Client: The target is an HTH LytTR-type domain-containing protein from Roseivirga.

Target sequence: MRKENNILIPTTKGVQLEKIKNILCVCAEGSYSELILTSGAKHMISKNLSNLTSLLPDQTFFRIHSSVIINISHIVEIIENEVVMTNDFHFPIAQRRKKEFLEFLKRNSLAL

Starting minibinder: MKEKWYLYPLMVFYKSKDDGEPYVEYVDVIVKPSELKKAQKKIKKEFEKNNVEDVDFGYQRKPVEIEE

Modelled complex:
Amino acid sequence: MRKENNILIPTTKGVQLEKIKNILCVCAEGSYSELILTSGAKHMISKNLSNLTSLLPDQTFFRIHSSVIINISHIVEIIENEVVMTNDFHFPIAQRRKKEFLEFLKRNSLAL
Amino acid sequence: MKEKWYLYPLMVFYKSKDDGEPYVEYVDVIVKPSELKKAQKKIKKEFEKNNVEDVDFGYQRKPVEIEE
């Protein structure tokens, strides 16, 4: 049985409960990370991307670039060395990560 | 001159040599499509003046034509 669908996001007023499926991507800000939701809401997290990579579900989240983790559930299109997200973000795929990324997609998607 | 101007809402990805950590910054540029690569090279050089490496680019959204 699947266990967790939610993430607790610390805020200035307390804690916000958010569905993991609503996380679009995470962008690096040094030792902090900016969590970006499908709604457009942004949350600063006091964990770096490496920490978040180990905490986020590894079947849906992939670190496509040293500065970016994406949720593959929100990819619209992959063209050459770029990924287009549902909010129209265009992220570069790091050259050294491209093969692993494509293999990750095949493992976690129905390939026709 | 027949080429139209576009707003390119760039994301600039880099690694700081000061702390070894990755970053993303947002930079809007207005250029013709044929001049985008040149503009990116200028931005890369400006960032590299500030002790950074591995500069790369994405977009915050699809570039849009500037209406005259």

Consultant: All structures and binding effects here come from computation rather than measurement.

Client: What do you predict for complex formation in the first trial, with binder replacements F13M, E21K and V24K?

Consultant: It is predicted to be disfavoured, so the start remains the incumbent. Binder F13, on the first strand, nestles against target H65, S67, V68, F91 and P92. On the second strand, E21 meets target G30, and V24 target C27 and A28. The variant cannot be placed reliably, and no single replacement can be blamed.

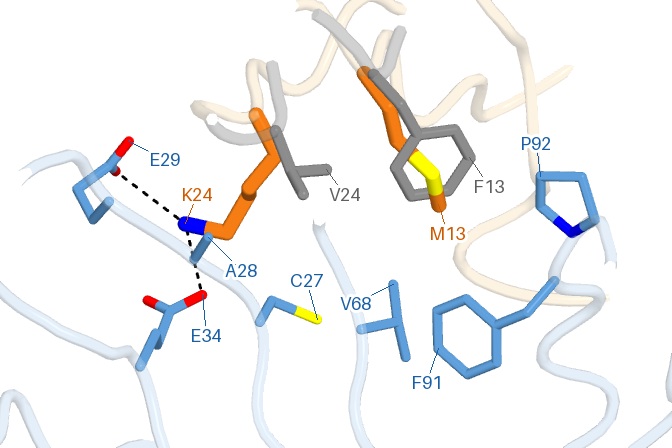
F13M and V24K near target C27, E29, V68 and F91, with old side chains gray, new ones orange and target residues blue. Here and below, any dashes link polar atoms that lie close in one sampled model; the text goes by what most predictions agree on, which may be fewer bonds.

Client: Is binding lost with F13Y, Y26R and F57H?

Consultant: Yes, predicted binding declines sharply. Besides altering F13, this changes binder Y26, which grazes target E34, I36 and K42, and F57, which grazes target P92. A hydroxyl may suit F13's largely nonpolar surroundings poorly, but there is no dependable complex to confirm that.

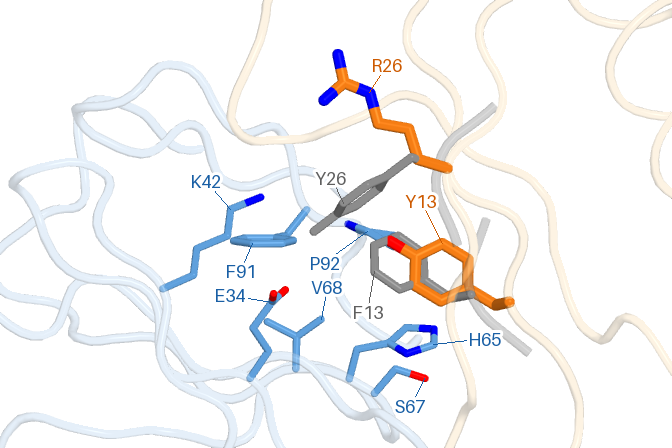
F13Y and Y26R overlaid on the earlier pose, near target E34, K42, V68 and F91.

Client: Would K62H disrupt binding?

Consultant: No, it is predicted to enhance binding, and it joins the incumbent. Both residues at this third-strand position hydrogen-bond to target D88 through the backbone, so the contacts leave the gain unexplained.

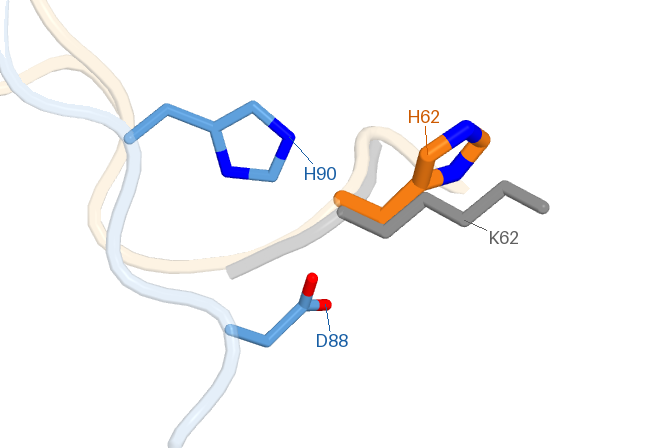
K62H beside target D88 and H90.

Client: Are M11L, P22V and V24K likely to be harmful?

Consultant: Yes, they are expected to be very harmful. Binder L11 still touches target F89 and F91, but V22 loses target S66. K24 gains salt bridges to target E29 and E34 while giving up the backbone pairing with target A28. Binder Y23 and R61 also lose their contacts with target S67 and D88, respectively. These losses may outweigh the new charge pairing.

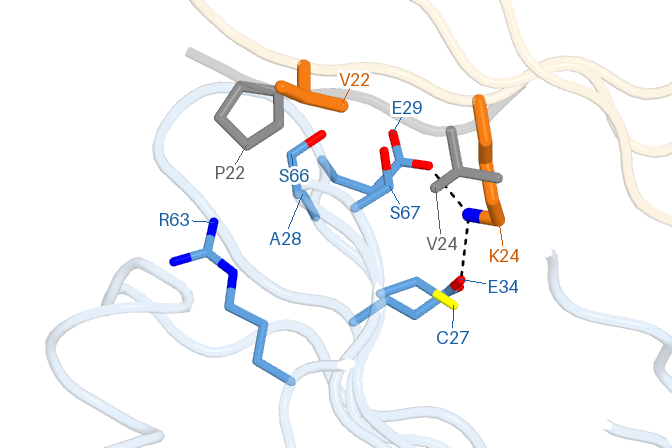
P22V and V24K near target A28, E29, E34 and S66.

Client: Were the binder to carry E21K alone, how would it fare?

Consultant: Worse than the incumbent, by prediction. The lysine keeps the contact with target G30 and adds a hydrogen bond to target S31, so the contacts don't account for the decline.

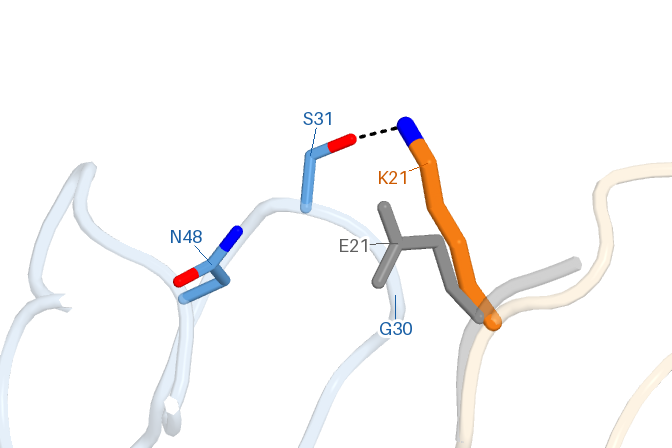
E21K beside target G30, S31 and N48.

Client: How does M11K affect recognition of the target?

Consultant: Modelled recognition suffers greatly, and no trustworthy arrangement emerges. Binder M11, on the first strand, lies against target F89 and F91. Those rings suit a flexible hydrophobic side chain, and burying a charge there is probably costly.

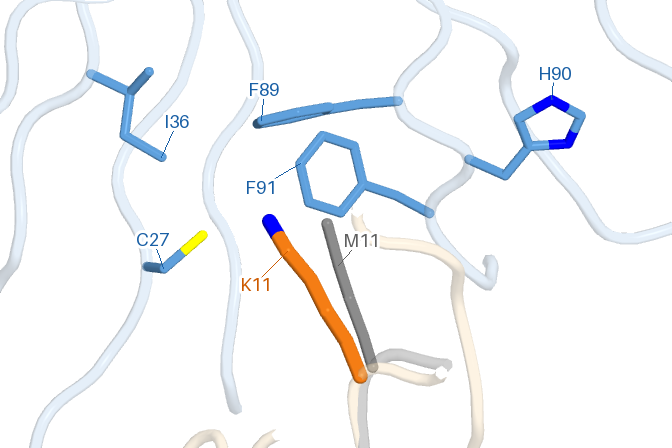
M11K near target I36, F89 and F91.

Client: What is the outlook for complex formation with R61G?

Consultant: It is predicted to be disfavoured. The third-strand arginine rests against target D88, whereas glycine only brushes target D88 and F89. Some contacts appear elsewhere, but binder M11 loses target F89, and D56 loses its hydrogen bond to target H65. Glycine's flexibility may unsettle the strand.

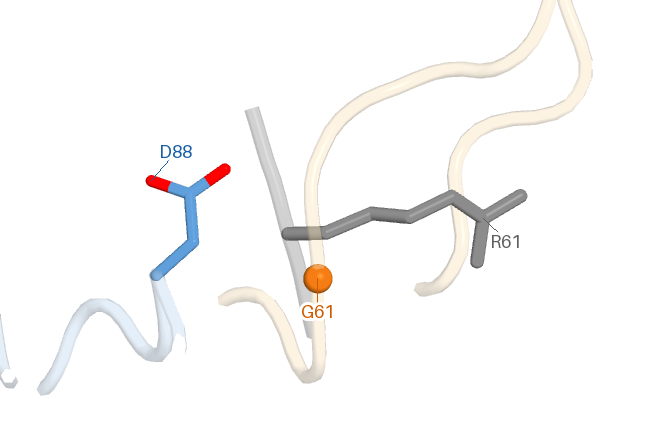
R61G beside target D88.

Client: Is binding lost with E21K, P22H, V24K and E65D?

Consultant: No, a large gain is predicted, making this the incumbent. Binder K21 hydrogen-bonds to target S31, and H22 preserves the backbone pairing with target G30. K24 trades the pairing with target A28 for a backbone bond to target E29 and salt bridges to E29 and E34. Loop residue 65 makes no lasting contact either way. Binder Y26 and Y59 gain hydrogen bonds to target E34 and E82, respectively, though Y23 and H62 lose their backbone bonds to the target.

Lysine plausibly suits the acidic pair, but V24K also appears in two losing trials, and E21K loses alone. The credit belongs to the combination.

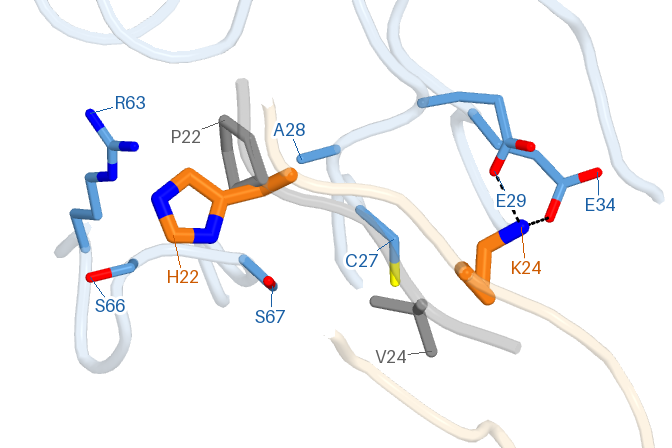
P22H and V24K near target E29, E34, S66 and S67.

Client: Would H22K, D56H and Q60L disrupt binding?

Consultant: Yes, severe disruption is predicted, with no credible docking. In the incumbent, H22 pairs with target G30, D56 hydrogen-bonds to target H65, and Q60 to the backbone of target N87. Leucine's side chain cannot make that last bond, though its share of the damage is unknown.

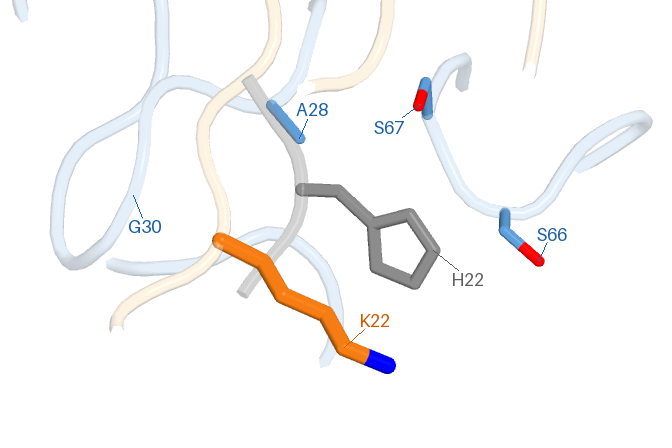
H22K overlaid on the earlier pose, near target G30, S66 and S67.

Client: Are H22R, Y23V, F57V and Y59R likely to harm binding?

Consultant: Yes, considerable harm is expected. Binder Y59 ordinarily lies along target H90, pairing with its backbone, and hydrogen-bonds to target E82, while Y23 covers target E29 and G30. Removing four rings at once may cost both packing and sheet stability, but the variant's placement is too uncertain to tell.

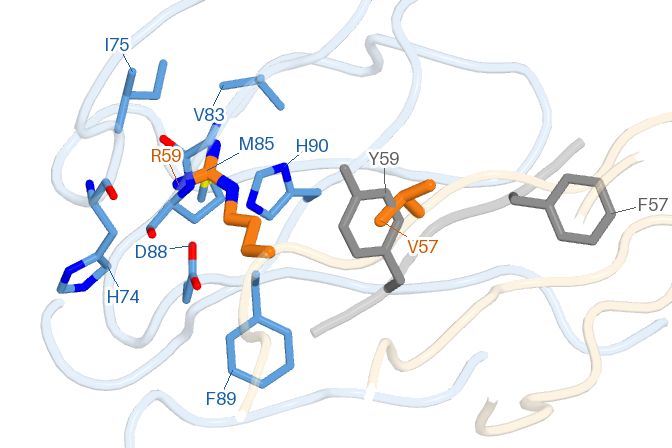
Y59R and F57V overlaid on the earlier pose, near target V84, F89 and H90.

Client: How would a binder carrying M11Y, Y23F and K24M fare?

Consultant: It is predicted to do worse than the incumbent. Binder Y11 keeps target F89 but loses F91, while F23 retains tyrosine's contacts. M24 restores the backbone pairing with target A28 but, being neutral, forfeits the salt bridges. Either loss could contribute.

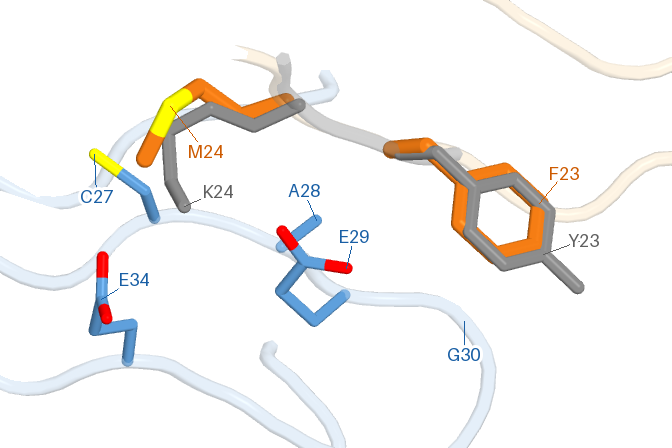
K24M and Y23F near target A28, E29, G30 and E34.

Client: Help me understand what Y23T, K24R and D56L do to recognition.

Consultant: Computed recognition suffers badly. Binder R24 keeps the salt bridges but loses contact with target C27 and the backbone bond to target E29. L56 cannot hydrogen-bond to target H65, and F13 loses target P92. Although T23 adds a bond to target G30's backbone, that and the retained charge apparently cannot compensate.

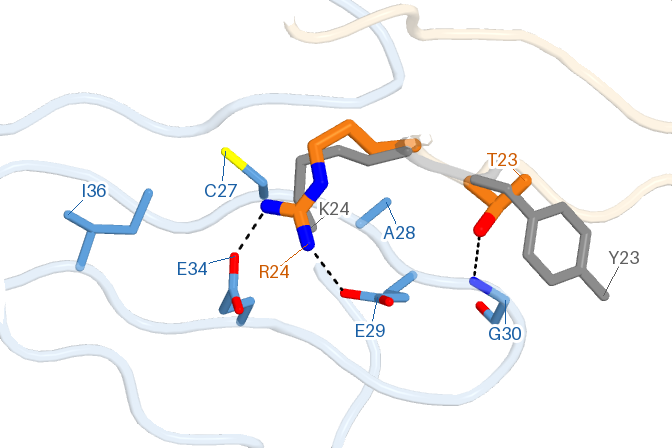
K24R and Y23T near target C27, E29, G30 and E34.

Client: What do you predict for F13W, K21Q, Y23F and D56S?

Consultant: Complex formation is predicted to be strongly disfavoured, with no reliable binding geometry. Tryptophan may be too bulky for F13's place among target C27, V68, F91 and P92, and serine may fall short of target H65. This trial isolates neither possibility.

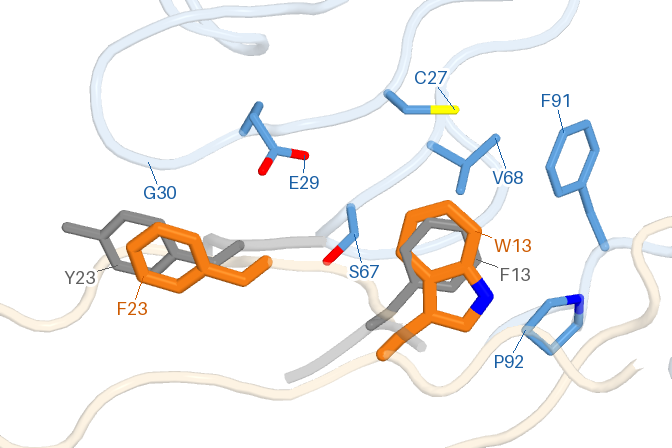
F13W and Y23F near target G30, V68, F91 and P92.

Client: Is binding lost with V31I?

Consultant: Yes, predicted binding falls steeply, and the binder's position becomes uncertain. V31, on the second strand, has no persistent target contact, so the interface offers no explanation. The extra methyl group might disturb the binder's own packing.

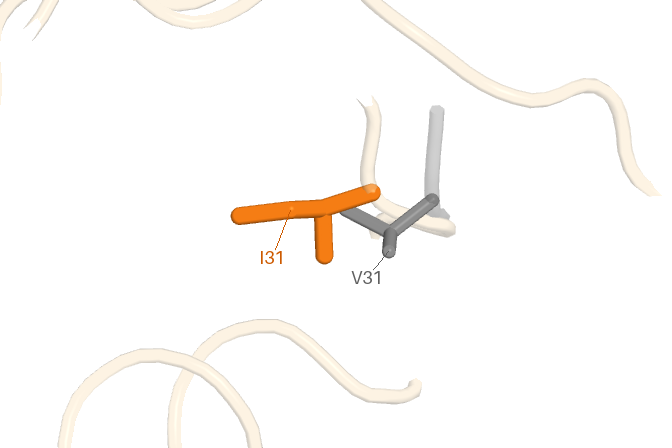
V31I overlaid on the earlier pose, with no target residue close enough to draw.

Client: Would K42E, in the binder's helix, disrupt binding?

Consultant: No, modelled binding looks undisturbed, and the incumbent stays. Neither side chain steadily engages the target, which may be why the charge reversal is tolerated.

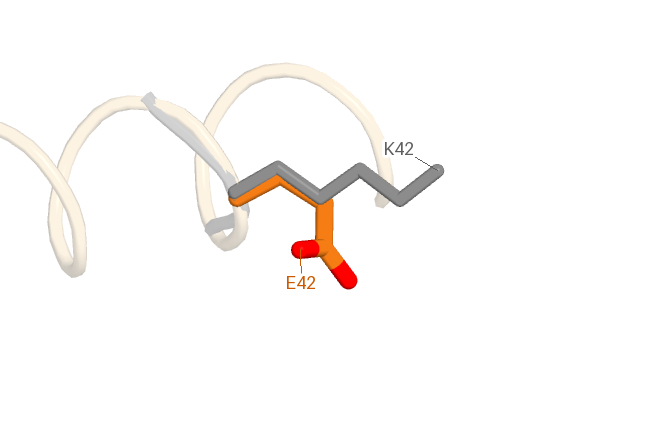
Binder K42E, with no target residue close enough to draw.

Client: Are P9I, E25K and N50Q likely to be harmful?

Consultant: No, they are predicted to be beneficial, and all three are kept. None of these strand or loop positions holds a target contact before or after. Elsewhere, binder R61 gains backbone pairing with target D88, while D56 packs less against target H65 and Y59 loses its bond to target E82. Isoleucine generally suits a strand better than proline, so an indirect effect is plausible, but the replacements are not tested separately.

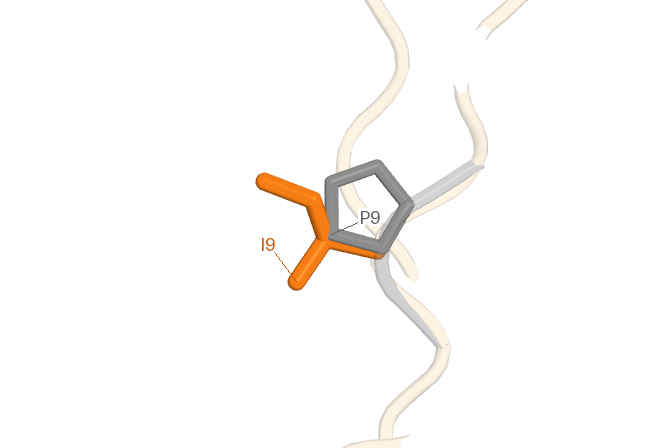
P9I, with no target residue close enough to draw.

Client: Which design is best overall?

Consultant: That last one, carrying P9I, E21K, P22H, V24K, E25K, N50Q, K62H and E65D. It is predicted to bind far better than the start, with a confidently modelled interface.

Final sequence: MKEKWYLYILMVFYKSKDDGKHYKKYVDVIVKPSELKKAQKKIKKEFEKQNVEDVDFGYQRHPVDIEE

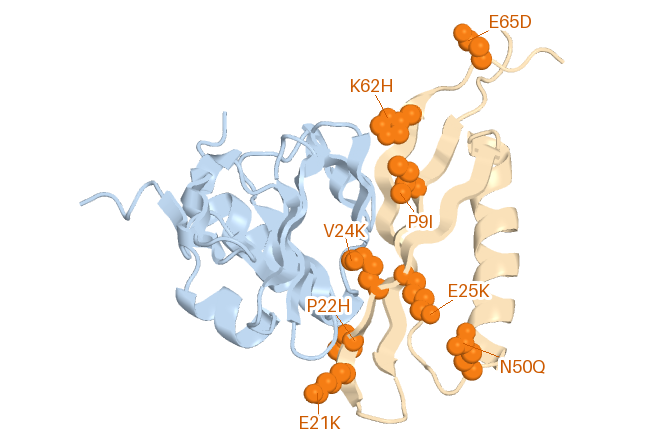
The final complex, with the target pale blue, the binder pale orange and side chains that differ from the start as orange spheres.

Client: What does this target want from a binder?

Consultant: The predictions favour a hydrophobic centre flanked by strands that bond to the target's backbone. In the centre, they favour binder methionine at 11 against target F89 and F91, and phenylalanine at 13 against target V68, F91 and P92.

On one flank, they favour binder K21, H22 and K24 as a set, with H22 pairing to target G30 and K24 meeting the acidic target E29 and E34, supported by binder tyrosines 23 and 26. On the other, they favour side chains that hydrogen-bond or pair charges: D56 for target H65, Y59 for target H90, Q60 for target N87 and R61 for target D88. Histidine at binder 62 helps for reasons the contacts don't show.

The clearest things to avoid, each tested alone, are lysine at 11, glycine at 61, isoleucine at 31 and E21K without its companions. Every trial replacing F13, Y23 or D56 also loses, though always with other changes present. An added hydrogen bond or salt bridge does not by itself ensure better predicted binding, and positions away from the interface can matter too.